# A minibinder against an IS200-like transposase domain

The surface covered by this 67-residue minibinder was a stretch of β-sheet, flanked by helices and loops, on a bacterial transposase IS200-like domain-containing protein. All structures and effects on binding described here came from computational prediction, not from experiment.

Target sequence: MSQSLARNVVHLVFSTKNRRPLIRPEVRDRLFAYLAGTLNEMNCPAIKVGGVEDHVHLLFVLSKTLAMWDVVKDVKKGSSIWAKEHVNPDFYWQTGYAAFSVSRSNEERVTEYIVGQQEHHKKRTFQDEFRAFLRKHDIEWDERYVWD

Starting binder: DEVTYAYMYDDDGNPMAAVEFRETDDGVSVRISFANGEIVDVVAPDIAEAEDAAAQKFAAYRAELDQ

Computed backbone of the complex, before any changes:
């Protein structure tokens, strides 16, 4: 009897070194295509790749034969070499990464988020600056304010 | 009340932070526990925004360590 193997969908996020805003709009489609191509070559089918000026989101199916760190190592290495040539010779990724397992019920929501992030990023910059100000001054936001 | 857990890593695959996501009807509560013992709490409207927010807190943490 064949075993049905669980589909492991991963939302991988990593940032430019020191979150420098190096990923200009005109290079994004090419960078995302490069990242998706690398994932697909590793037998990790890319569902959606996107990002903004200082970080990328990779949504993909993790191969049964690769560890997460093997995937991250290859995608960071290849895209860094590419980005030094096509984006900025000083391009580096920040060390570290976040990797989240994505349930089948959340795949659509995460995909939609990646697709729409550039518009969200514009609107959220003001909100994030305000929230960062509150945290810098050791002020926690009131949950009633957030939930009401 | 759905609770899920994740880790954030260095480039060698060692966990450097743990994340707890608690989904409610009104949003997602995020608790990040960094390897140095620091705890950060974030609230986001849904899981996708929560994951991005956690990743950004971790990127800031990693940038400080690399200095």
């Amino acid at each position: 009897m064949s075993q049905s193997l669980a589909r492991n969908v991963v939302h991988l996020v990593f940032s430019t070194k020191n979150r420098r805003p190096l990923i200009r709009p005109e290079v994004r489609d090419r960078l995302f295509a490069y990242l998706a191509g690398t994932l697909n070559e590793m037998n990790c089918p890319a569902i959606k790749v996107g990002g903004v000026e200082d970080h990328v989101h990779l949504l993909f199916v993790l191969s049964k034969t690769l560890a997460m760190w093997d995937v991250v190592k290859d995608v960071k290495k290849g895209s860094s070499i590419w980005a030094k040539e096509h984006v900025n010779p000083d391009f580096y990724w920040q060390t570290g990464y976040a990797a989240f397992s994505v349930s089948r019920s959340n795949e659509e929501r995460v995909t939609e988020y990646i697709v729409g992030q550039q518009e969200h990023h514009k609107k959220r910059t003001f909100q994030d600056e305000f929230r960062a100000f509150l945290r810098k001054h050791d002020i926690e936001w009131d949950e009633r304010y957030v939930w009401d | 009340d759905e609770v899920t857990y994740a880790y954030m890593y260095d480039d060698d695959g060692n966990p450097m932070a743990a994340v707890e996501f608690r989904e409610t009807d009104d949003g997602v509560s995020v608790r990040i526990s960094f390897a140095n013992g620091e705890i950060v709490d974030v609230v986001a409207p849904d899981i996708a925004e929560a994951e991005d927010a956690a990743a950004q807190k971790f990127a800031a943490y990693r940038a400080e360590l690399d200095q």

The binder's first strand paired with the target's backbone at Y97, while its helix lay across the sheet, from target R109 and Y113 to the loops carrying R19 and Q94. Each trial edited the best design so far, called the reference.

## 1. A63→I

A63, late in the binder's helix, only grazed target N18 and Q94. With A63→I, predicted binding rose, and the variant became the reference. Isoleucine packed against N18, R19 and Q94, probably filling space that alanine left open, although binder A59 and R62 lost some packing.

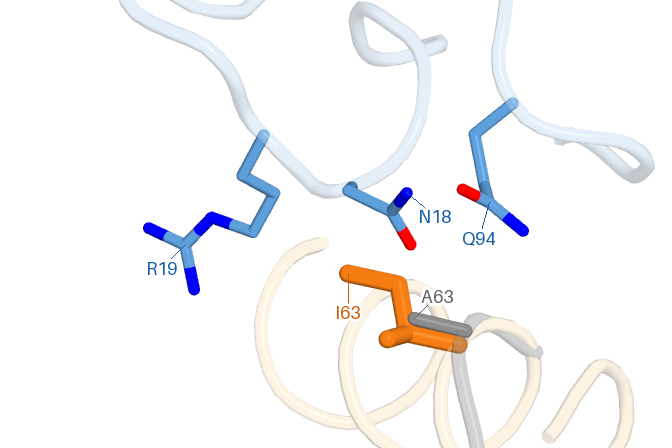
A63→I, with the old side chain in gray, the new one in orange, and target N18, R19 and Q94 in blue. Here and below, any dashes link polar atoms that lie close in one sampled model; the text counts only contacts that most of the models share.

## 2. Q56→M

Q56, in the middle of the binder's helix, hydrogen-bonded to target R19 and H55 and rested on the histidine. The modelled interface with Q56→M was likely better than the reference's, and the edit was kept. Methionine lay against both residues, suggesting that a flexible nonpolar chain served better here than hydrogen bonds that compete with water.

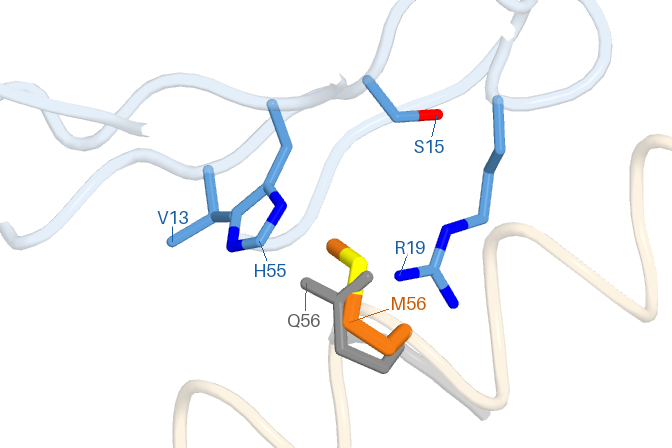
Q56→M beside target V13, S15, R19 and H55.

## 3. Y9→S

Y9, on the binder's first strand, packed against target Y97 and shared a backbone hydrogen bond with it. Y9→S was predicted to be about neutral for affinity, so the reference stood. Serine retained both contacts, which suggests that the pairing did not need the ring.

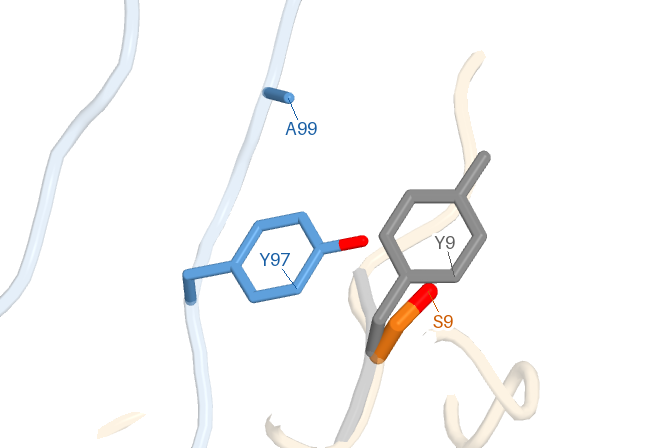
Y9→S with target Y97 and A99.

## 4. D10→L, I47→E and D52→T

Binder loop residue D10 brushed target G96 and Y97. In the helix, I47 brushed target N106, while D52 hydrogen-bonded to target H55, Y113 and Q117. With all three edits installed, the binder was expected to be far inferior, and they were dropped. The variant could not be placed on the target with confidence. Threonine is probably unable to sustain the aspartate's hydrogen-bond network, but no edit was tested alone.

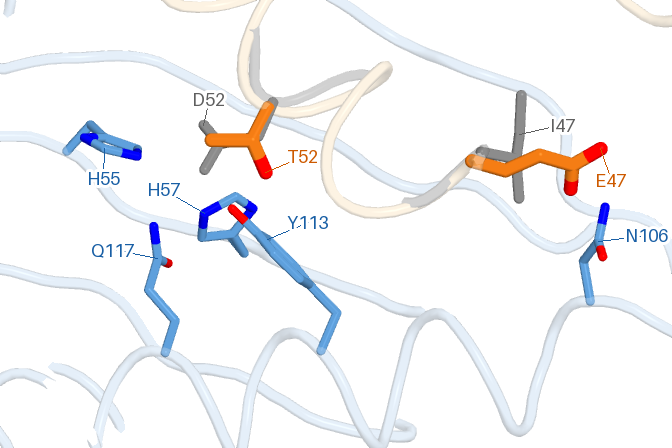
D52→T and I47→E, with the variant laid onto the earlier design's pose, near target H55, H57, N106, Y113 and Q117.

## 5. M8→F, N36→D and I63→D

Binder M8, on the first strand, sat on target A98, loop residue N36 had no steady partner, and I63 lay against target N18, R19 and Q94. The variant was computed to bind far less strongly than the reference and was discarded. F8 additionally reached target F100, D36 stayed unengaged, and D63 formed a salt bridge with R19 and hydrogen bonds to N18 and Q94. This trial alone could not apportion the loss.

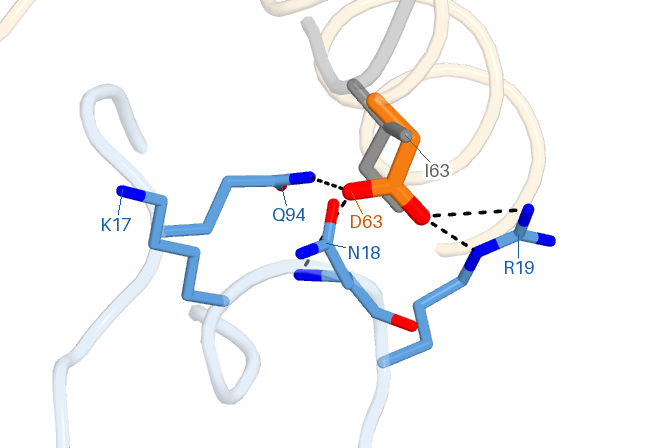
I63→D among target K17, N18, R19 and Q94.

## 6. M8→F

Here the only change was to the binder methionine over target A98. Predicted binding dropped sharply, and M8 stayed. The ring again touched A98 and F100, but a rigid aromatic group may fit poorly where methionine can bend to follow the sheet. This edit could have been enough to explain trial 5.

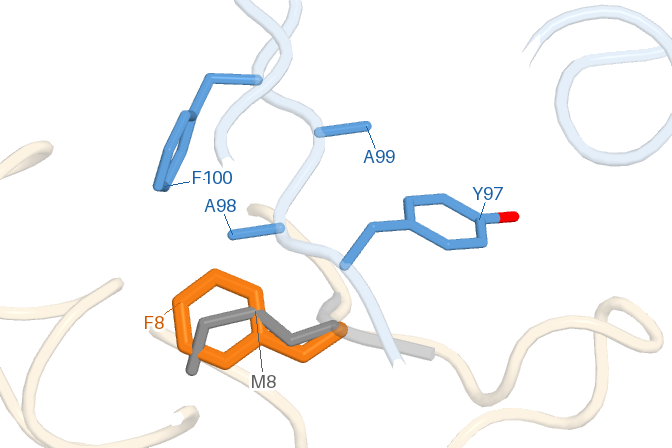
M8→F along target Y97, A98, A99 and F100.

## 7. E2→K

E2, near the binder's N-terminus, made no lasting contact with the target. The computed interface with E2→K was likely equal to the reference's, and the edit was not kept. Lysine merely skimmed target S103, S105 and N106, probably too peripherally for the charge reversal to matter.

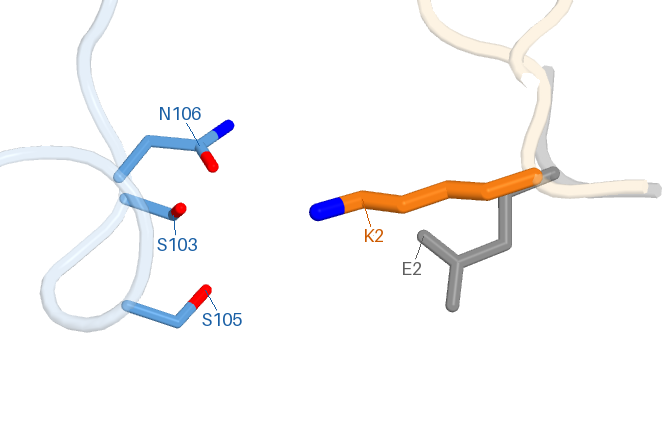
E2→K near target S103, S105 and N106.

## 8. Y7→W, Y9→P and I47→H

Binder Y7 and I47 lightly touched target A99 and N106, respectively, and Y9 paired with target Y97. Together the substitutions greatly reduced predicted affinity and were set aside. No reliable binding pose emerged. Proline is the natural suspect, since it lacks an amide hydrogen and distorts strands, whereas serine had preserved the pairing. The other edits may also have contributed.

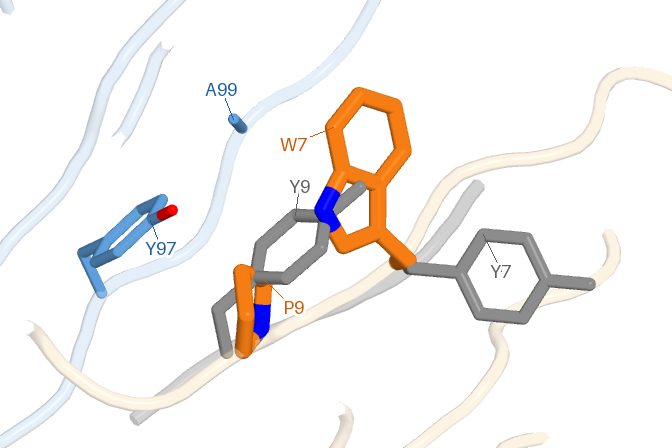
Y9→P and Y7→W with target Y97 and A99.

## 9. A59→V

In the reference, binder helix residue A59 lay against target R19. With A59→V installed, the binder was expected to be roughly equivalent, and alanine remained. Valine also reached target S15, but any gain may have been offset by its lower helix propensity.

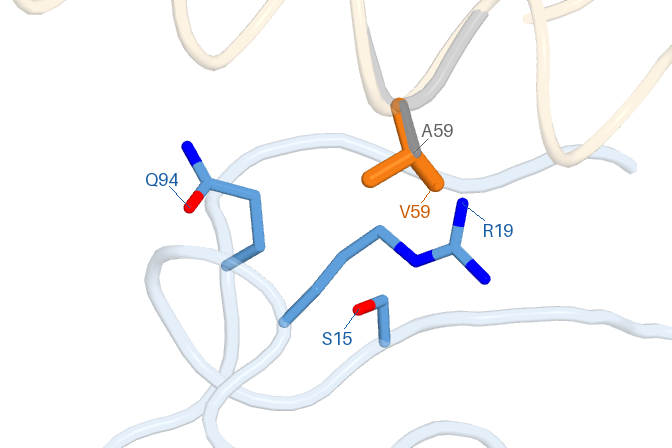
A59→V, with the old binder laid onto the new pose, beside target S15, R19 and Q94.

## 10. D11→T

D11, in the loop after the binder's first strand, formed a salt bridge with target K76, packed against T95 and hydrogen-bonded to the G96 backbone. The D11→T variant was modelled as binding far more weakly and was rejected. Threonine kept only the bond to G96, so the carboxylate's pairing with K76 and the packing on T95 were probably what mattered.

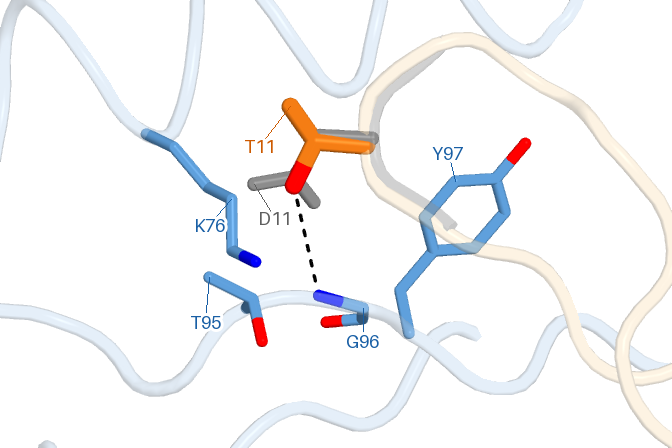
D11→T with target K76, T95, G96 and Y97.

## 11. Y9→S, E51→Q and R62→M

Binder Y9 paired with target Y97. In the helix, E51 hydrogen-bonded to target H11 and rested on F100, while R62 both hydrogen-bonded to and packed against target T95. With the three edits together, predicted binding rose, and all entered the reference.

S9 and Q51 kept their predecessors' contacts, and M62 kept only the packing. Elsewhere, binder M8 reached target F100, D11 packed against target K76, and E23 hydrogen-bonded to target N106. Serine alone had been neutral, which points toward the helix edits or the combination. Neutral side chains may be cheaper to bury here than charged ones.

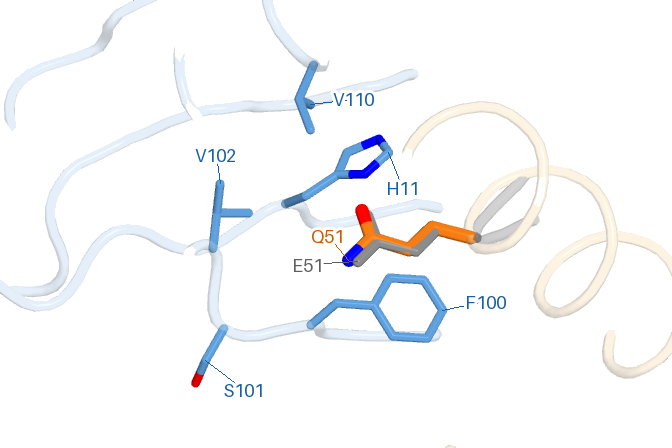
E51→Q among target H11, F100, S101, V102 and V110.

## 12. Y7→F

Y7, on the binder's first strand, made only glancing contact with target A99. Y7→F left predicted affinity about unchanged and was not adopted. Phenylalanine was just as marginal, so the hydroxyl apparently contributed little.

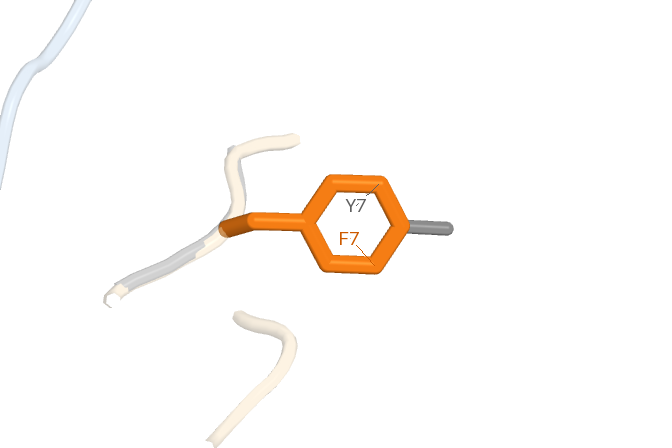
Y7→F, with no target residue close enough to be drawn.

## 13. E49→K

E49, early in the binder's helix, formed a salt bridge with target R109 and leaned on Y113. With E49→K in place, the binder was predicted to be about equivalent, and the reference held. Lysine kept the Y113 packing, while both this position and binder D46 lost their bridges to R109. Those ion pairs were probably worth little, as is common where water can reach them.

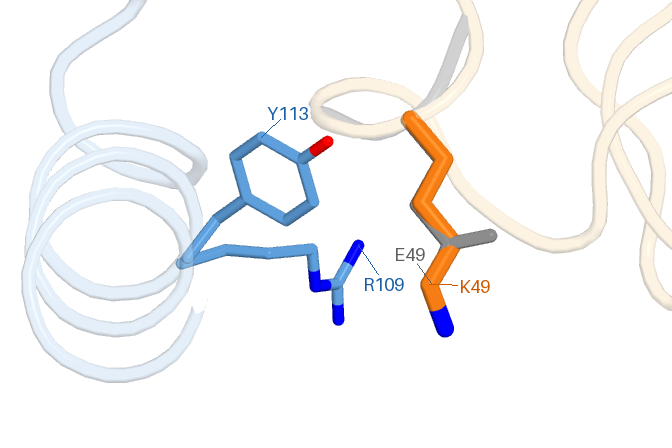
E49→K beside target R109 and Y113.

## 14. D11→H, D46→Q and A55→L

Binder D11 engaged target K76, T95 and G96, D46 bridged to target R109 from just before the helix, and helical A55 sat on target V13. The variant was computed to bind far less strongly and was dropped. The new histidine kept only the T95 packing, Q46 scarcely touched the target, and L55 spread over target V13, F14, H55 and A98. Losing D11 was a plausible cause, given trial 10, though leucine may also have crowded the sheet.

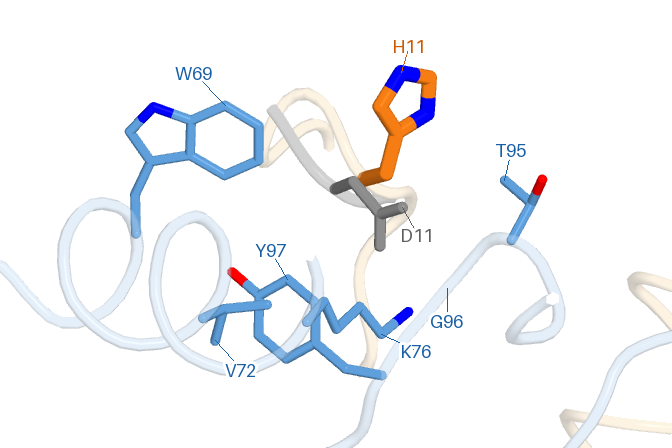
D11→H with target W69, V72, K76, T95, G96 and Y97.

## 15. D46→S

Binder D46 packed against target R109 and paired with its charge. With D46→S, predicted binding held about steady, and the aspartate stayed. Serine made no stable contact, but binder E23 picked up a salt bridge to R109, perhaps compensating for an already modest interaction.

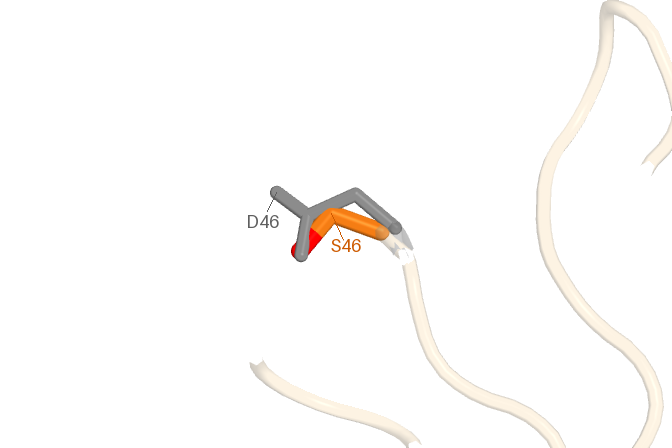
D46→S, with the old binder laid onto the new pose and no target residue near enough to be drawn.

## 16. S9→Y, Q51→E and I63→D

Binder S9 paired with target Y97, Q51 contacted target H11 and F100, and I63 packed against target N18, R19 and Q94. The modelled interface was likely worse than that of the reference, which was retained. The two restored residues kept the same partners, while D63 again made hydrogen bonds and a salt bridge to R19. The cost of stripping water from two carboxylates may have outweighed those bonds, but the edits were not separated.

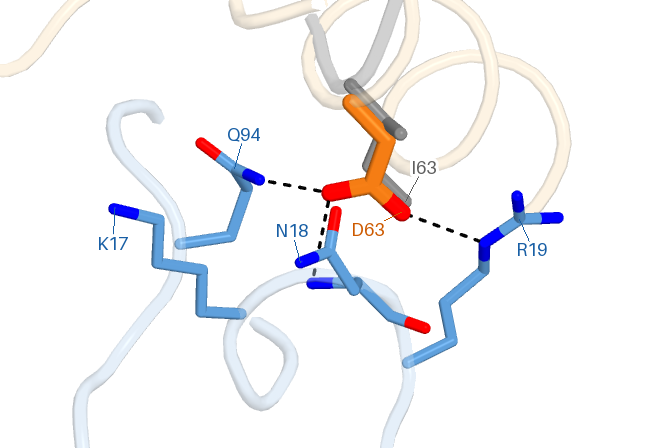
I63→D beside target K17, N18, R19 and Q94.

## The final design and what the target wants

The best design came from trial 11. It carried Y9→S, E51→Q, Q56→M, R62→M and A63→I, had a confidently modelled interface, and was predicted to bind far better than the start.

Final binder: DEVTYAYMSDDDGNPMAAVEFRETDDGVSVRISFANGEIVDVVAPDIAEAQDAAAMKFAAYMIELDQ

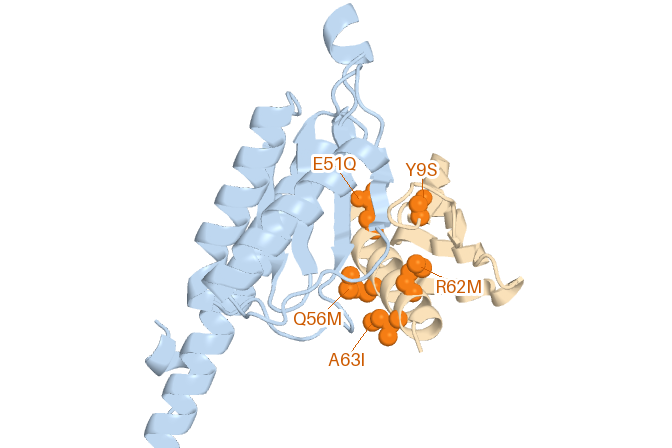
The final complex, with the target in pale blue, the binder in pale orange, and side chains that differ from the start as orange spheres.

The predictions favored a binder strand paired with target Y97, with serine or tyrosine at position 9, a flexible methionine at 8 over target A98 and F100, and an aspartate at 11 facing target K76. Along the helix they favored nonpolar packing around target R19, from methionine at 56 and isoleucine at 63. Neutral Q51 and M62 were favored only as tested together with S9. Keeping D52, with its hydrogen bonds to target H55, Y113 and Q117, and the small A55 also looked prudent, though that evidence came from combined edits.

The clearest things to avoid were phenylalanine at binder position 8 and loss of the carboxylate at 11. Proline at 9 and aspartate at 63 were suspect but never isolated. Positions 2, 7, 46, 49 and 59 tolerated the single edits tried, and extra contacts or salt bridges did not in themselves improve predicted binding.